Interviewer: A proline sits in the loop joining a helix to a strand on our target, the eukaryotic small ribosomal subunit protein uS10.

The target sequence is: MAFKDTGKTPVEPEVAIHRIRITLTSRNVKSLEKVCADLIRGAKEKNLKVKGPVRMPTKTLRITTGKTPCGEGSKTWDRFQMRIHKRLIDLHSPSEIVKQITSISIEPGVEVEVTIADA

The starting nanobody is: QVQLQESGGGLVQAGGSLRLSCAASGSTSDIAFMGWYRQAPGKEREFVAGIGLGGFTNYADSVKGRFTISRDNAKNTVYLQMNSLKPEDTAVYYCAVRAITYESPYRLRIGADDYWGQGTQVTVSS

The two are predicted to dock like this:
């Protein structure tokens, strides 16, 4: 069973347990840790086995702008670095339950990717 | 594309109540999360309350027991009942919605398409 309903009725309305990986990313470590804690709490309230969170290496993004912070007589290209923090949480669950868990407590600036590992 | 319409803000005396509502329209995507955030002058925007699919709720510690969030999935509308208001609740309240983006039937992303309301002022006088 897939996450997305494409407008067709599922051929087999069965509840299947999948290996689910939740990948969380954010510029804000505090927000990221809060969402991880909330997801794990929600999973435990649903009596799901959960593994993680696992810390992944931080990505660094570089952003170049054409704006000058001080105006007259010169132009200076500014560079900014952004660090993107990443965590993984693994669990076994029906896909509908995971959609409910991942929608409980998502902070702004925290992006959540949910992948079904069909194995 | 999601459009948000907020209502219910205003001026109220301490101890009073307000009910905020936020209707989402124009979306063909599943909506994973609906919630309220607030920003007081000179402070960063902070989470107030949120409600997800299936009706699960979460509240900031500062509002637990006083605020109640609810959601009408048929109308894509979220409500925030604010009771026992205090002057420190004074802020601009923003409705926020997170849509589900499907990259495939087996992969989804939440938070790539966040939508925000224009904000509604809540002022609590002492």
């Amino acid at each position: 069973m897939a996450f997305k309903d494409t407008g067709k009725t599922p051929v087999e309305p069965e509840v299947a347990i999948h290996r689910i990986r939740i990948t969380l990313t954010s510029r804000n470590v505090k927000s990221l840790e809060k969402v991880c804690a909330d997801l794990i709490r929600g999973a435990k309230e649903k009596n799901l086995k959960v593994k993680g969170p696992v810390r992944m290496p931080t990505k660094t993004l570089r952003i170049t702008t054409g704006k000058t912070p001080c105006g007259e007589g010169s132009k200076t290209w500014d560079r900014f670095q952004m660090r993107i923090h990443k965590r993984l949480i693994d669990l076994h669950s029906p896909s509908e339950i995971v959609k409910q868990i991942t929608s409980i407590s998502i902070e702004p600036g925290v992006e959540v990717e949910v992948t079904i590992a069909d194995a | 594309q999601v459009q948000l319409q907020e209502s219910g803000g205003g001026l109220v005396q301490a101890g009073g109540s307000l009910r905020l509502s936020c209707a989402a329209s124009g979306s063909t995507s599943d909506i994973a999360f609906m919630g309220w955030y607030r920003q007081a002058p000179g402070k960063e925007r902070e989470f107030v309350a949120g409600i997800g699919l299936g009706g699960f709720t979460n509240y900031a510690d500062s509002v637990k027991g006083r605020f109640t969030i609810s959601r009408d999935n048929a109308k894509n509308t979220v409500y925030l009942q604010m009771n026992s208001l205090k002057p420190e609740d004074t802020a601009v309240y923003y409705c926020a919605v997170r849509a589900i983006t499907y990259e495939s039937p087996y992969r989804l992303r939440i938070g790539a398409d966040d939508y925000w309301g224009q904000g509604t002022q809540v002022t609590v006088s002492s």

How do they meet?

Designer: All structures and binding effects here come from prediction, with no laboratory measurement behind them. Numbering runs sequentially along each chain. The binder's framework touches that proline, target Pro108, while CDR1 and CDR2 meet the helix. CDR3 pairs with the strand through backbone hydrogen bonds and forms salt bridges to target Glu111 and Glu113.

Interviewer: What happens with phenylalanine 33 to leucine in CDR1 and leucine 108 to isoleucine in CDR3?

Designer: Predicted binding is reduced, with no reliable pose. Binder Leu108 originally rests against target Phe3, Lys99 and Val114, whereas Phe33 only grazes the target. Isoleucine's earlier branching may fit poorly, but either mutation could be responsible.

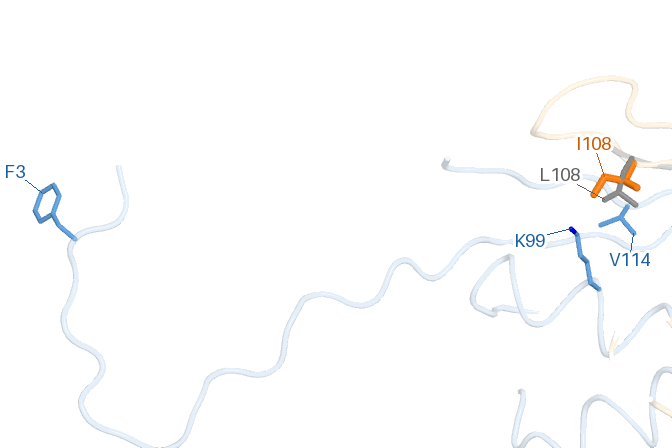
Leucine 108 to isoleucine near target Phe3, Lys99 and Val114, with the old side chain gray, the new one orange and target residues blue. Only one of the repeated predictions is pictured each time, with dashes for its possible hydrogen bonds; the text follows the consensus of the predictions, so the two can differ.

Interviewer: And tyrosine 106 to arginine, arginine 109 to lysine and isoleucine 110 to glycine, all in CDR3?

Designer: Predicted affinity is far lower, and the binder's placement is uncertain. In the parent sequence, Tyr106 and Ile110 pair with the backbone of target Ile116 and Val112, and Arg109 bridges both glutamates. A flexible glycine could loosen that pairing.

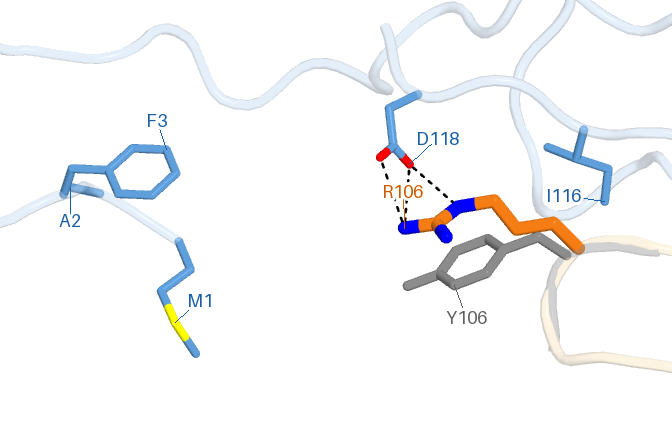
Tyrosine 106 to arginine near target Ala2, Ile116 and Asp118.

Interviewer: What about isoleucine 100 to valine, threonine 101 to arginine and leucine 108 to tyrosine in CDR3?

Designer: Predicted binding is improved, so this becomes the parent sequence. Tyr108 loses leucine's contact with target Phe3 but keeps Lys99 and Val114, and binder Arg109 gains packing against target Glu113. Neither Val100 nor Arg101 holds a steady contact. The ring may suit the greasy stem of the target's lysine, though no mutation is tested alone.

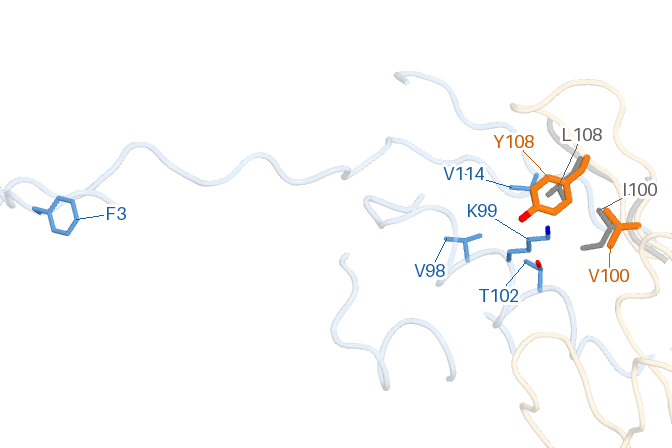
Leucine 108 to tyrosine and isoleucine 100 to valine near target Phe3, Lys99 and Val114.

Interviewer: How about phenylalanine 33 to tryptophan, leucine 53 to isoleucine in CDR2, and tyrosine 106 to histidine?

Designer: This candidate is inferior by the score. The ring at 33 shifts from target Ile104 to Ile106, and His106 preserves the contacts with target Ile116. Ile53 gives up leucine's packing on target Lys99 and Ser103 and its backbone hydrogen bond, plausibly weakening the hold on the helix.

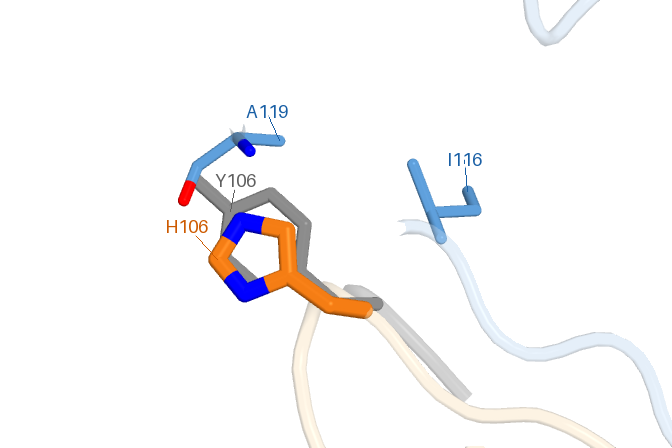
Tyrosine 106 to histidine beside target Ile116 and Ala119.

Interviewer: And glycine 50 to glutamate in CDR2, with tyrosine 106 to phenylalanine?

Designer: It is predicted to bind much more weakly, and no dependable pose emerges. Binder Gly50 lies just against target Ile104, where a charged side chain could be hard to accommodate. Removing the hydroxyl at 106 looks milder, but the effects cannot be separated.

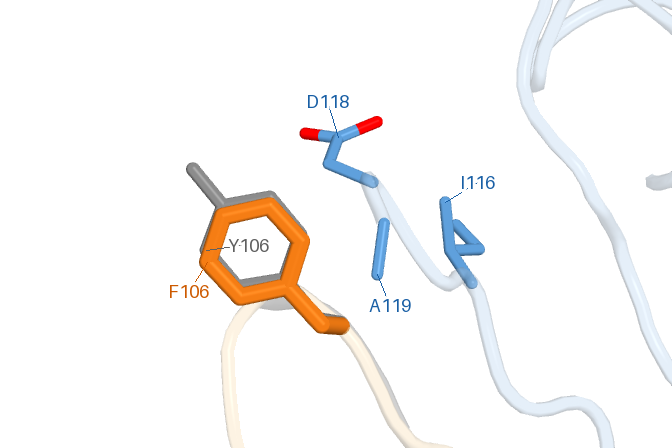
Tyrosine 106 to phenylalanine near target Ile116, Asp118 and Ala119.

Interviewer: What do isoleucine 110 to leucine and alanine 112 to proline do in CDR3?

Designer: Predicted binding is essentially unchanged, and the parent sequence stays. Leu110 keeps its backbone bond while its packing moves from target Thr102 to Val112. Pro112 settles against target Gly109 through Glu111, and binder Arg101 gains a salt bridge. Losses at binder Phe47 and Tyr102 may offset these gains.

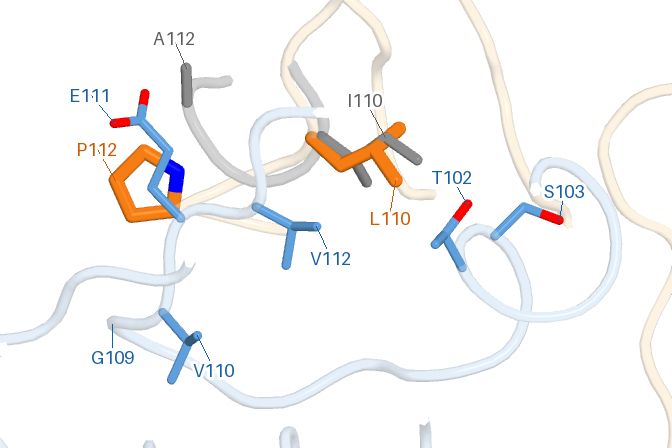
Isoleucine 110 to leucine and alanine 112 to proline near target Thr102, Gly109, Glu111 and Val112.

Interviewer: What about glycine 52 to leucine in CDR2, with tyrosine 102 to arginine and tyrosine 106 to glycine in CDR3?

Designer: Predicted affinity is much lower. Leu52 presses on target Ser103 and Ile104, but framework contacts with target Ile106 disappear, suggesting that the added bulk displaces the binder. Arg102 loses tyrosine's hydrogen bond to target Lys99, and Gly106 retains only its backbone bond to target Ile116.

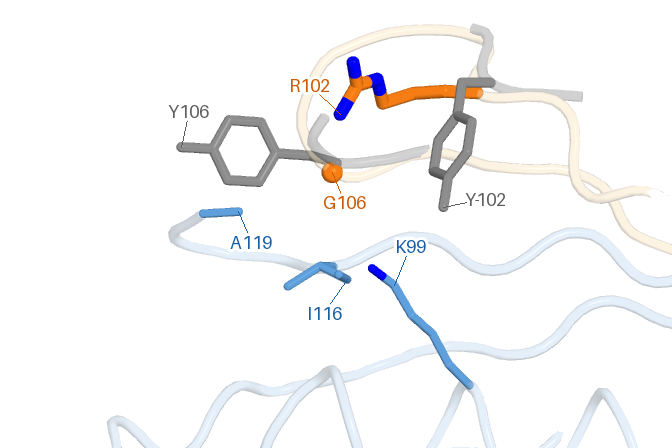
Tyrosine 106 to glycine and tyrosine 102 to arginine near target Lys99 and Ile116.

Interviewer: And leucine 53 to glycine, with CDR3's arginine 98 to leucine and tyrosine 106 to valine?

Designer: The candidate is far inferior by the score. Gly53 scarcely reaches the helix. Leu98 touches target Ile106, but its hydrocarbon side chain cannot replace arginine's hydrogen bonds to target Ser105. Val106 keeps the strand contacts, so the other mutations are likelier causes.

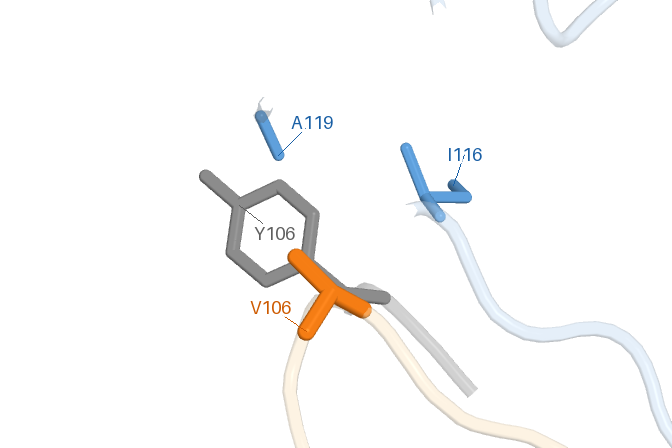
Tyrosine 106 to valine beside target Ile116 and Ala119.

Interviewer: How do glycine 50 to serine, tyrosine 102 to glutamine and arginine 109 to leucine fare?

Designer: Predicted binding is sharply reduced. Leu109 still touches target Glu113, but without a charge it forfeits the salt bridges to both glutamates, probably a major cost. Gln102 lets go of target Lys99, and Ser50 only brushes the helix.

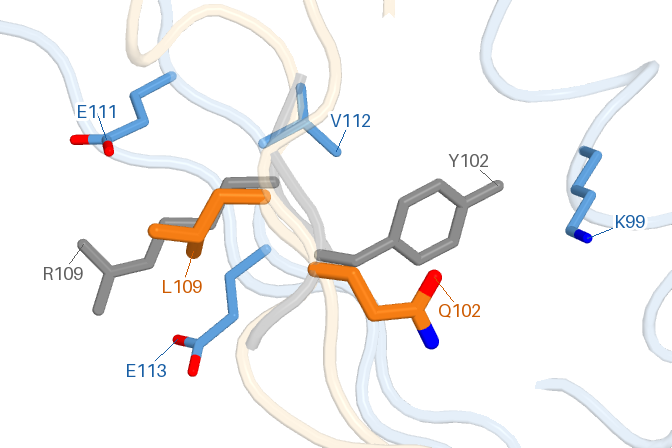
Arginine 109 to leucine and tyrosine 102 to glutamine near target Lys99, Glu111 and Glu113.

Interviewer: And glycine 52 to alanine with tyrosine 102 to methionine?

Designer: Predicted affinity is lower. Met102 loses the bond to target Lys99. Ala52 leans on target Ser103, while neighboring binder Leu53 loses its backbone bond there and its packing on Lys99. Even a methyl group may crowd this spot.

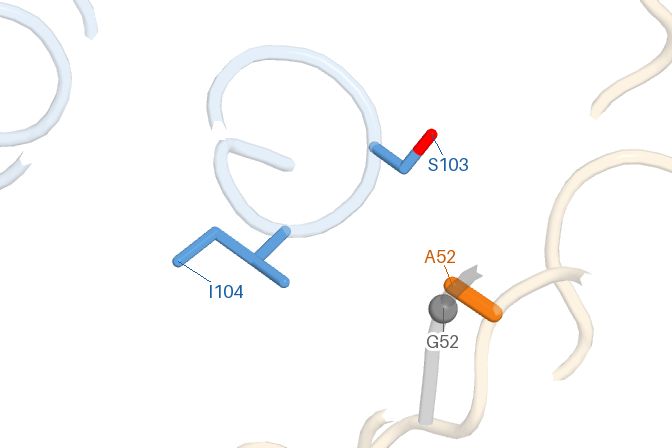
Glycine 52 to alanine beside target Ser103 and Ile104.

Interviewer: What about phenylalanine 33 to tyrosine, glycine 50 to asparagine and tyrosine 106 to arginine?

Designer: This one is predicted to bind more weakly. Tyr33 adds hydrogen bonds to target Thr102 and Ser103, Arg106 adds a salt bridge to target Asp118, and Asn50 makes only glancing contact. However, binder Phe47, Leu53 and Tyr108 each lose an interaction, so the new polar bonds may come at the expense of overall fit.

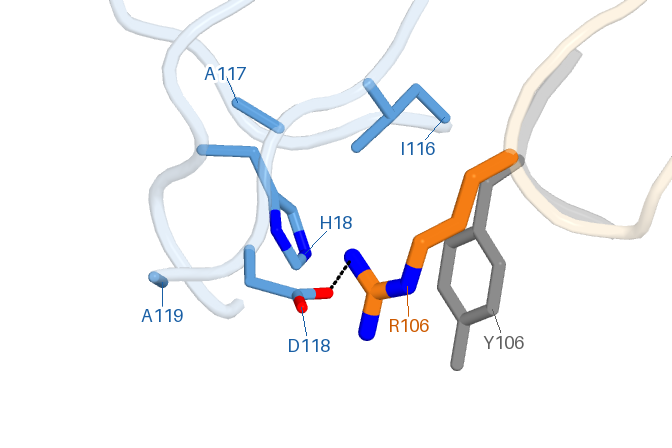
Tyrosine 106 to arginine near target Ile116 and Asp118.

Interviewer: And glycine 55 to aspartate in CDR2, with glycine 111 to leucine in CDR3?

Designer: Predicted affinity is higher, and both mutations carry forward. Asp55 has no stable contact, and Leu111 merely skims target Val110 and Glu111. Elsewhere, binder Phe56 and Arg109 gain packing, while Tyr37 and Tyr102 lose hydrogen bonds. The contacts offer no clear explanation, though replacing glycines might stiffen the loops.

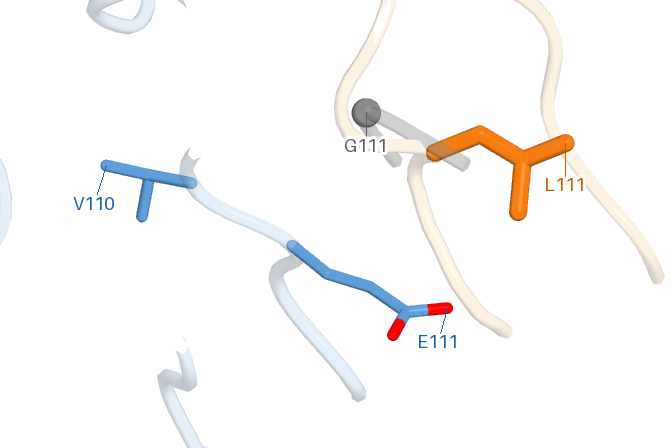
Glycine 111 to leucine beside target Val110 and Glu111.

Interviewer: What comes of phenylalanine 56 to methionine in CDR2, with alanine 99 to leucine and aspartate 114 to phenylalanine in CDR3?

Designer: The candidate is predicted to bind more tightly and becomes the parent sequence. Met56 keeps target Gln100 and trades Lys99 for Ile101 and Ile104, a greasy patch that plausibly suits its flexible side chain. Phe114 lies against target Pro108, where aspartate had no lasting contact, and rings often pack well on proline. Leu99 makes no steady contact, and the credit cannot be divided.

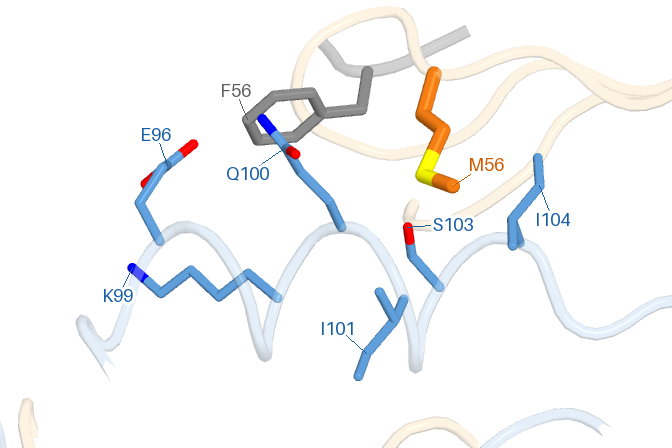
Phenylalanine 56 to methionine near target Gln100, Ile101 and Ile104.

Interviewer: And phenylalanine 33 to valine, leucine 53 to tyrosine and phenylalanine 114 to methionine?

Designer: Predicted binding is reduced. Val33 touches target Ser103 instead of Ile104, Tyr53 shifts its packing from Ser103 to Gln100, and Met114 stays on target Pro108. Binder Tyr108 and Ile110 lose helix contacts, which suggests a poorer fit despite gains at Arg98.

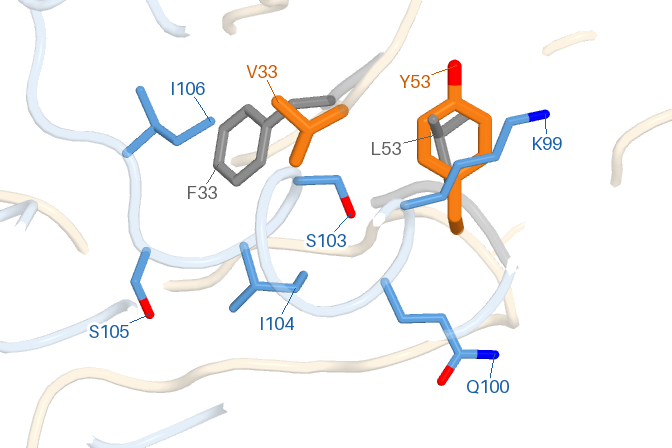
Leucine 53 to tyrosine and phenylalanine 33 to valine near target Lys99, Gln100, Ser103 and Ile104.

Interviewer: How about asparagine 58 to threonine in CDR2, with leucine 111 to phenylalanine and alanine 112 to leucine?

Designer: It is inferior by the score. Thr58 loses asparagine's packing on target Ile104, perhaps because it is shorter. Phe111 remains peripheral, and Leu112 only repeats the contacts alanine now makes with target Gly109 through Glu111.

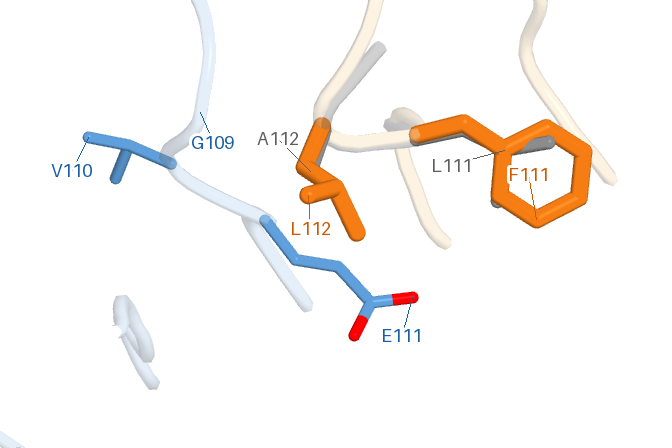
Alanine 112 to leucine and leucine 111 to phenylalanine near target Gly109, Val110 and Glu111.

Interviewer: Which design comes out best overall?

Designer: The one that adds Met56, Leu99 and Phe114 to the earlier Val100, Arg101, Tyr108, Asp55 and Leu111. Its predicted binding is greatly improved over the start, and its modelled interface is confident.

Its sequence is: QVQLQESGGGLVQAGGSLRLSCAASGSTSDIAFMGWYRQAPGKEREFVAGIGLGDMTNYADSVKGRFTISRDNAKNTVYLQMNSLKPEDTAVYYCAVRLVRYESPYRYRILADFYWGQGTQVTVSS

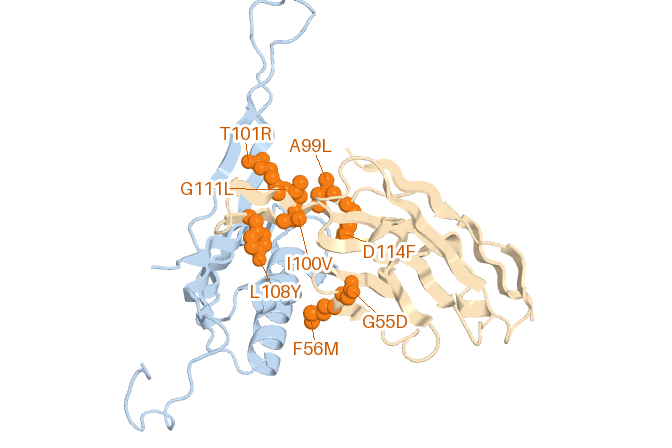
The final complex, with the target pale blue, the binder pale orange and side chains that differ from the start as orange spheres.

Interviewer: So what does this target want from a binder?

Designer: The predictions favor a CDR3 that pairs with the target's strand through binder positions 106, 108 and 110, with tyrosines at the first two and isoleucine or leucine at the third. Binder Arg107 and Arg109 supply positive charge for the target's glutamates, and Arg98 donates hydrogen bonds to its loop. Hydrophobic binder residues Phe33, Leu53 and Met56 cover the helix, helped by Asn58, while Phe47 and Phe114 meet target Ile106 and Pro108.

They disfavor adding side chains at binder Gly50 and Gly52, replacing Leu53, removing the charge at 109, or gaining polar bonds at the cost of packing. Since every candidate combines mutations, each preference for a single position remains an inference.